Researcher: The target is Peptidase M15A C-terminal domain-containing protein.

Target sequence: MTEIPFFSKTELECKGSGVVKLDPHFAIMLPALRLLWGHPLSPSSVCRTPEHNAKVGGHPRSLHLTENPTHNTKGCAAADIRWRNWDDERKLAFARLAYSLGFSVGLHDGFCHVDWRQSANLEQSCFLYGAWSGSFYTNEVTS

Starting minibinder: MRWFTPDEIVELLKEGLKENPESYAKYSETIEEMFEEIKKMKIKRGKKGPSSPAAAKLLKLLR

Modelled complex:
């Protein structure tokens, strides 16, 4: 899937290559999250080709990968949503919405990682994605 | 209820679209395909997070 509602090509594309290739289920659920949230989202990273991912030090099995033979996803199944300027109440509300829809959620001070790992046959989870100094924990997202 | 079922997701999307009719008109075929695929999805829910439940107080912020 190369085009979805609410998100421009520039927002979706791999920064190094301009490639857009989204997992079909993720391509459905990301716009649903945006619509239900009701406010604009600012993604910092969506698609990464394997070549670009390697250059930026990304995990070789990242769900951002447009080509992922290990997980057998049919395109990128992850997005990082900028939230550094949000207060913790708003961050928690967004993380809970995403989790309640079926996303896995990774908490980082600068962004919220959301992914549709069901496409990789992985169980939904909420986890710490690097540095996290917010006032809530993963259990507050999932409960 | 903290998790939405596929049917609940579709109903919430329909309500949200009443507030965004221009978006609906622009993406109508894509959105209808979205509804059909959401209804078919088998959403695999997680079993755990940290053991401490976030108080229902924080969930009220979604309401």

Modeller: All structures and binding changes here come from a model's prediction of each variant's interface, not from measurement.

Researcher: The first step combines I38M in the binder's helix 2 with G49T and P50A in a loop. What happens?

Modeller: The start has no reliable pose, so its contacts are unknown. The variant scores below it and is also unplaced, leaving no structural explanation.

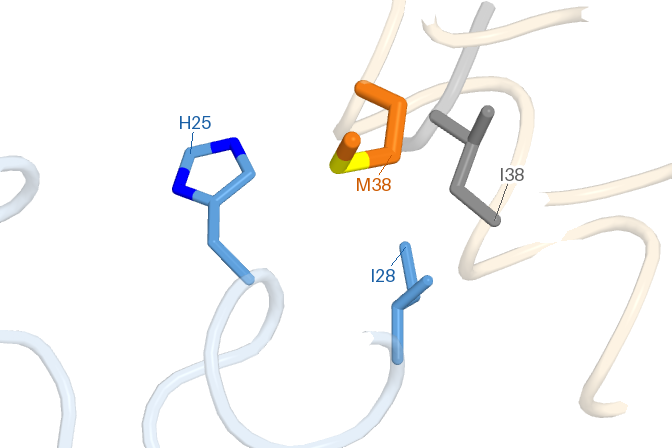
I38M near target H25 and I28, with the old binder overlaid on the new pose; the old side chain is gray, the new orange and target residues blue. Dashes in these pictures mark polar contacts in a single prediction; the text follows the consensus of the predictions, so the two can differ.

Researcher: What about I9F, in helix 1?

Modeller: Predicted binding is weaker. Phenylalanine is bulkier, but without a dependable pose I cannot say whether it crowds anything.

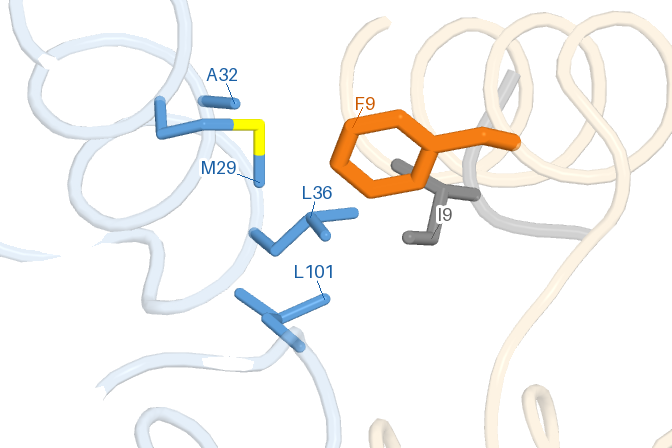
I9F beside target M29, A32, L36 and L101.

Researcher: And the loop mutation K47H?

Modeller: It is expected to hurt. Neither version docks convincingly, so the cause is unclear.

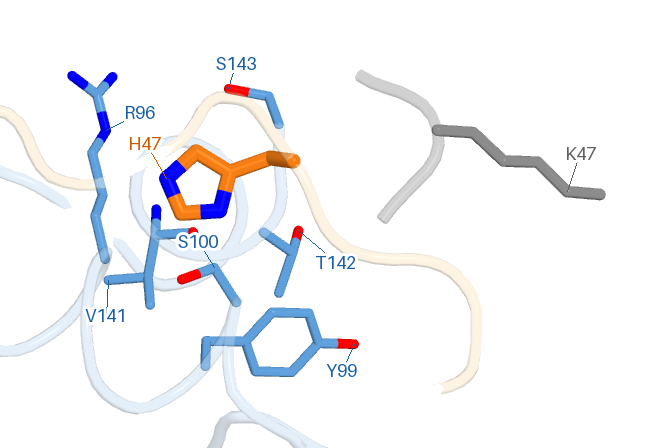
K47H near target R96, Y99 and S100, with the old binder overlaid.

Researcher: Y27M exchanges a ring in helix 2 for a flexible chain. Does that matter?

Modeller: The prediction is about level, and the placement is still uncertain. The start remains the parent, the design each step builds on.

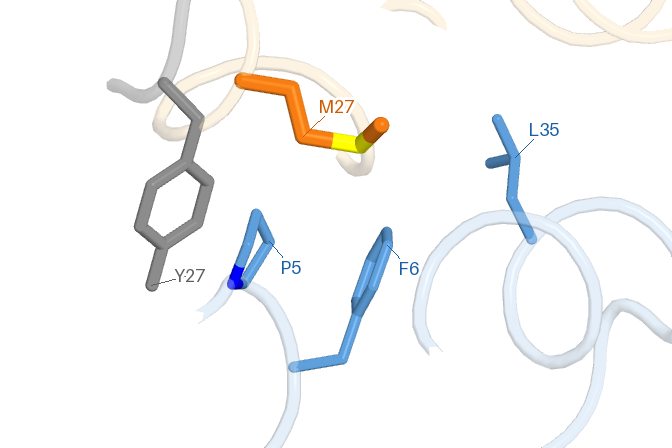
Y27M beside target P5, F6 and L35.

Researcher: How does T30E, also in helix 2, fare?

Modeller: It comes out ahead in the prediction and becomes the parent. There is now a credible pose, with E30 against target P5. The longer side chain may reach a surface that threonine could not.

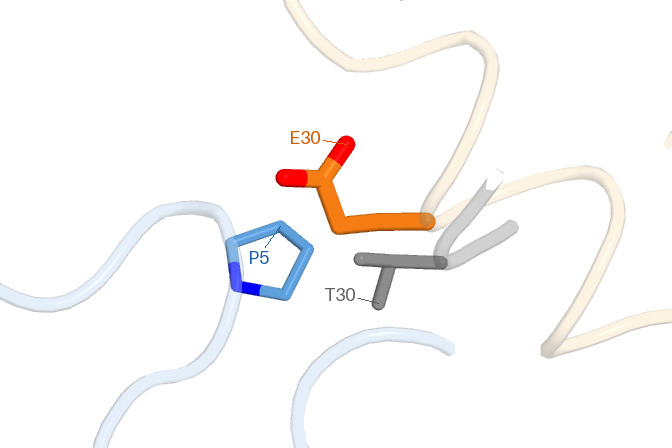
T30E beside target P5.

Researcher: Next come L17F, I38V and A54S, one in each helix. What do they replace?

Modeller: L17 touches target L35, and I38 lies against target I28 and M29. A54 meets target L128 and makes a backbone hydrogen bond to target Y137. The variant scores far below the parent and loses its defined pose. Resizing side chains at hydrophobic contacts may spoil the fit, but no single mutation can be blamed.

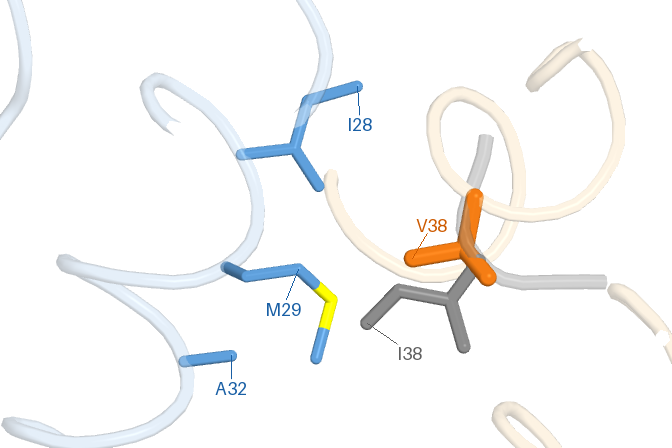
I38V beside target I28, M29 and A32.

Researcher: And E30K with K44Y in the loop and K57H in helix 3?

Modeller: E30 touches target P5, K44 hydrogen-bonds to target N121 and, through its backbone, Q118, and K57 rests on target Y137. Predicted binding is much weaker, with no trustworthy pose. The charge reversal or either lysine replacement could be responsible.

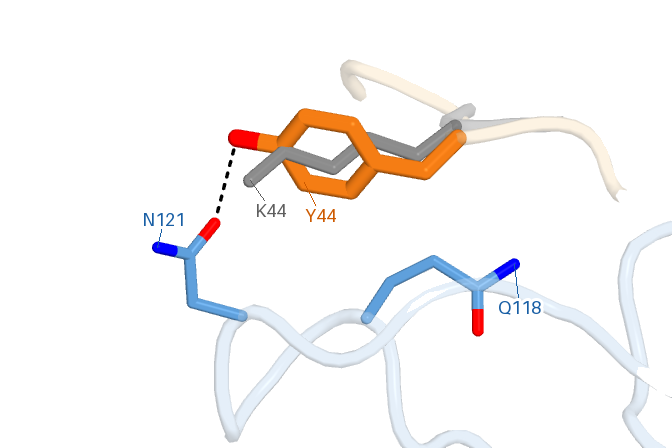
K44Y beside target Q118 and N121.

Researcher: What does S23V do in helix 2?

Modeller: S23 sits against target F6. With valine, the design is predicted to bind far more weakly and can no longer be placed reliably. Perhaps a branched side chain fits poorly there, or the helix needs serine's hydroxyl.

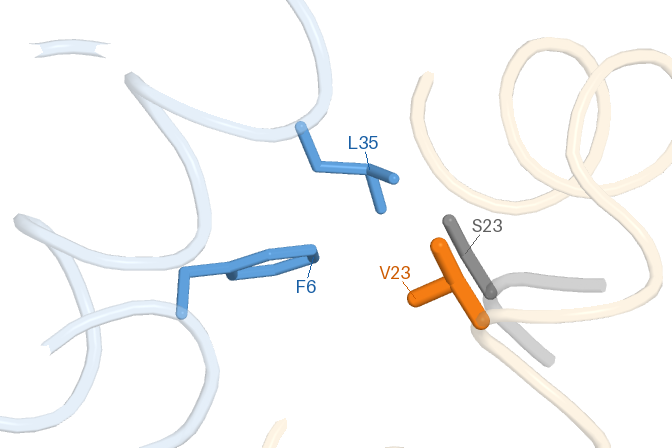
S23V beside target F6 and L35.

Researcher: What about E30Y?

Modeller: In the parent, E30 touches only target P5. Tyrosine scores far above it and is carried forward. Y30 contacts target M1, I4, P5 and I28, and hydrogen-bonds to the backbone of target A27. The ring probably covers this mostly nonpolar patch better while offering a hydroxyl to the backbone. Elsewhere, binder M34 gains contact with target L35, and binder L58 leaves target L107.

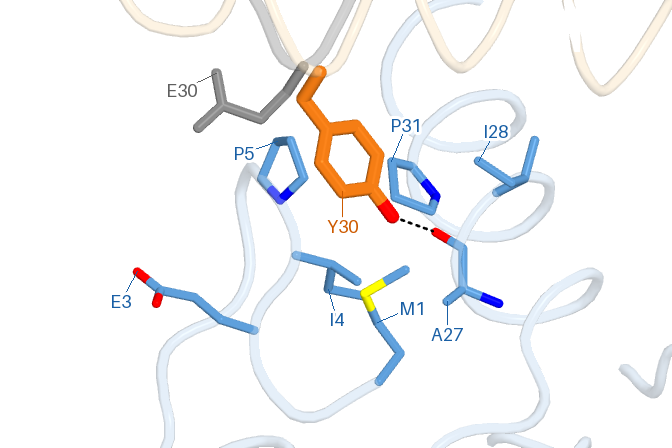
E30Y among target M1, I4, P5, A27 and I28.

Researcher: And A54M, in helix 3?

Modeller: The backbone of A54 hydrogen-bonds to target Y137. This variant comes out behind in the prediction. M54 keeps no consistent target contact, so the larger side chain may prevent the close approach that bond needs.

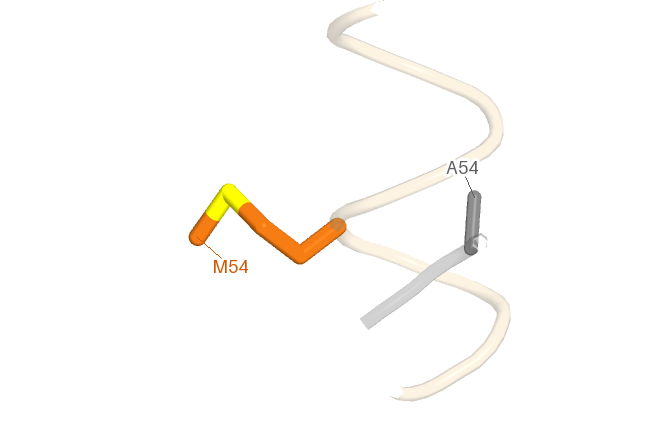
A54M with the old binder overlaid and no target residue close enough to draw.

Researcher: Suppose W3F, in the opening loop, joins L13M and G16E in helix 1.

Modeller: W3 touches target Y99, L13 lies against target A32, L35 and L36, and G16 has no lasting contact. The combination is predicted to bind more tightly and becomes the parent. F3 touches target Y99 and S100, M13 keeps leucine's partners, and E16 reaches target L35. The pose shifts, giving binder K47 a backbone hydrogen bond to target Y99, while binder M34 leaves target L35. Replacing glycine may steady the helix, though the mutations' contributions cannot be separated.

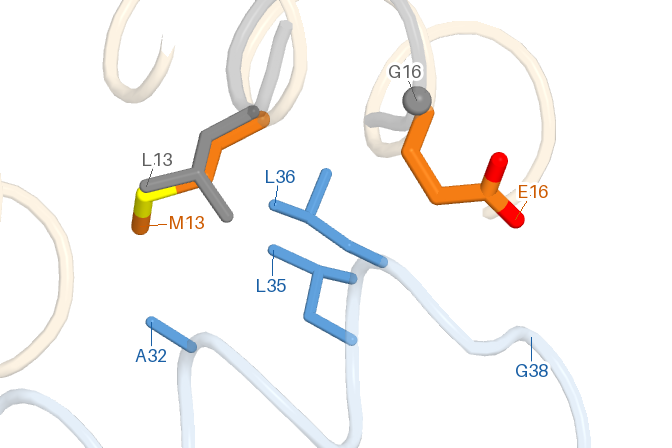
L13M and G16E beside target A32, L35 and L36.

Researcher: How about R45L, K47D and K48I, in the loop after helix 2?

Modeller: R45 hydrogen-bonds to the backbone of target S100, K47 has its bond to target Y99, and K48 grazes target T142. Together the mutations are expected to hurt badly. L45 loses contact, D47 touches target R96 and hydrogen-bonds to S100, and I48 meets target L36 and L97. In the shifted pose, new contacts include a salt bridge from binder K26 to target E3, but binder F3 and F4 release target Y99 and S100. Those losses may outweigh the gains.

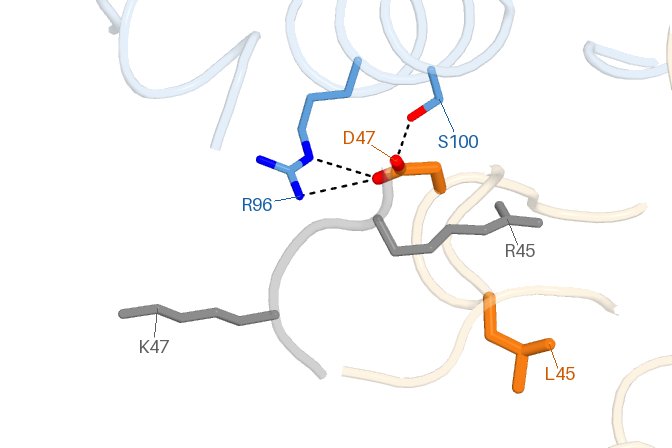
K47D and R45L near target R96 and S100, with the old binder overlaid.

Researcher: And K47L alone?

Modeller: This replaces just the lysine whose backbone bonds to target Y99. Predicted binding is far weaker. L47 settles on target S100 and L101, the pose moves, and binder F3 and F4 again lose target Y99 and S100. Since histidine also scored lower, lysine may help hold this loop in a favorable arrangement.

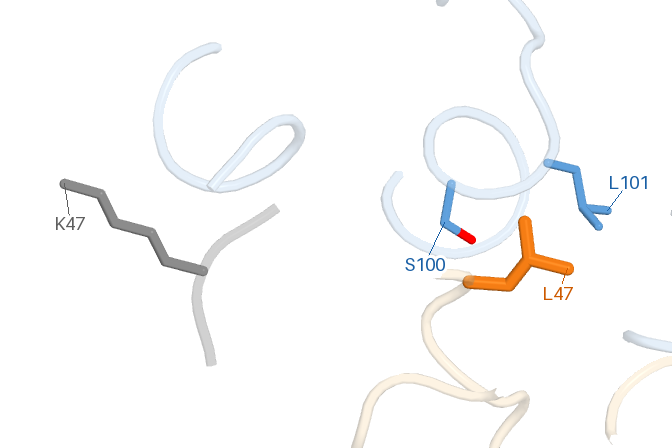
K47L near target S100 and L101, with the old binder overlaid.

Researcher: What does I43H do in the same loop?

Modeller: I43 rests on target W116. The variant scores below the parent. H43 finds no stable partner, and binder K44 and R45 lose their hydrogen bonds to target Q118 and S100, although some contacts form elsewhere. Isoleucine's nonpolar contact probably helps position its neighbors.

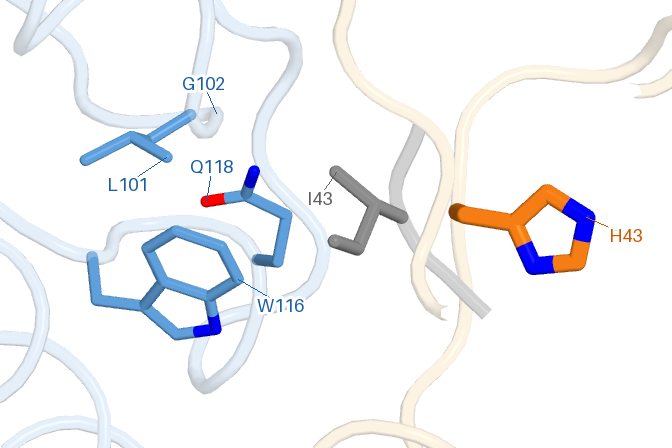
I43H beside target L101, W116 and Q118.

Researcher: Next, Y30E comes with the loop mutations F3K and G46P.

Modeller: Y30 covers the patch around target P5 and I28, F3 touches target Y99 and S100, and G46 makes a backbone hydrogen bond to target Q124. The set falls behind in the prediction. E30 retains only target P5, while K3 hydrogen-bonds to target Q124 and P46 merely leans on it. The pose shifts, and binder K44, R45 and K47 lose hydrogen bonds. Both the missing ring and proline's constrained backbone could contribute.

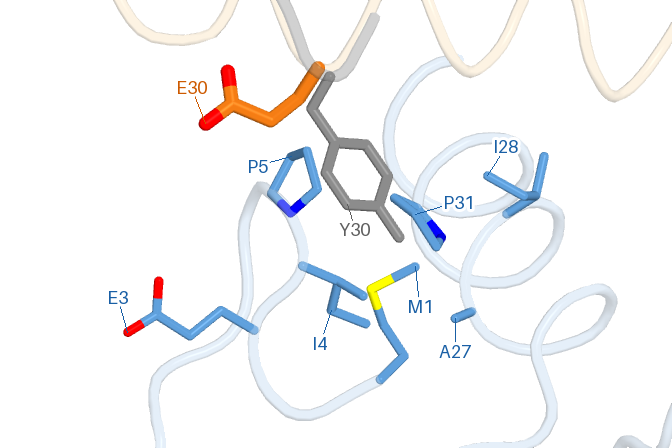
Y30E among target M1, I4, P5, A27 and I28.

Researcher: And Y30K with I38M and K48N?

Modeller: Y30 occupies that same patch, I38 touches target I28 and M29, and K48 only brushes target T142. This design is predicted to bind much more weakly. K30 reaches only target P5, whereas M38 and N48 keep their predecessors' partners. Binder M34, K44 and G46 also lose contacts. That makes the tyrosine's removal a plausible cause, though it is not isolated here.

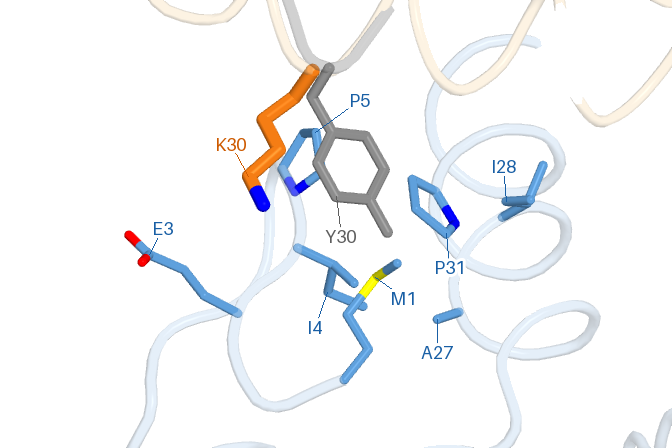
Y30K among target M1, I4, P5, A27 and I28.

Researcher: What about E16I in helix 1, with M41S and I43Y in the loop?

Modeller: E16 touches target L35, M41 lies across target H25, I28 and M29, and I43 meets target W116. The variant scores far below the parent, and its pose is too uncertain to read contacts from. Shrinking methionine to serine may remove useful packing, but either other mutation could matter.

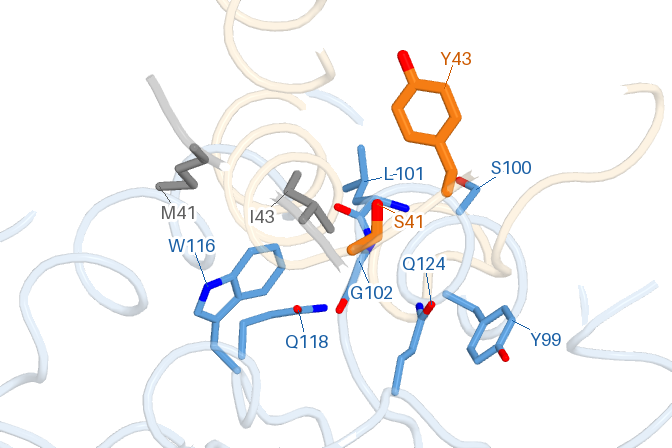
M41S and I43Y laid onto the parent's pose, near target L101, W116 and Q118.

Researcher: Which design ranks highest overall?

Modeller: The one carrying W3F, L13M, G16E and tyrosine at position 30, reached through T30E and then E30Y. It has a confidently modelled interface and is predicted to bind far more tightly than the start.

Its sequence: MRFFTPDEIVELMKEELKENPESYAKYSEYIEEMFEEIKKMKIKRGKKGPSSPAAAKLLKLLR

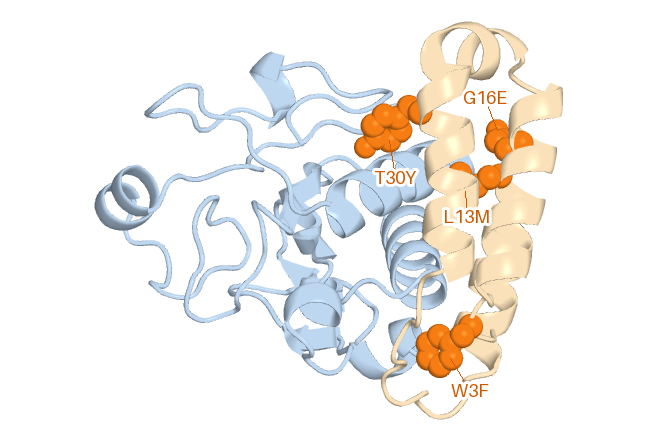
The final complex, with the target pale blue, the binder pale orange and side chains that differ from the start as orange spheres.

Researcher: So what does this target want from a binder?

Modeller: The predictions most clearly favor tyrosine at binder position 30, covering target M1, I4, P5 and I28 and bonding to the backbone of A27. Nonpolar side chains carry much of the remaining interface: binder M13 and L17 around target L35, binder M34, I38 and M41 around target I28, and binder I43 on target W116. F3, M13 and E16 are favored as a set.

They also favor preserving the loop hydrogen bonds, from binder F4 and R45 to target S100, K44 to Q118, G46 to Q124 and K47 to Y99. Most use the binder's backbone, so loop shape probably matters. Keep lysine at 47, serine at 23 and alanine at 54, and avoid histidine at 43 or a charged replacement for Y30. Added hydrophobicity alone is not expected to help, as S23V, K47L and A54M each score below their parent.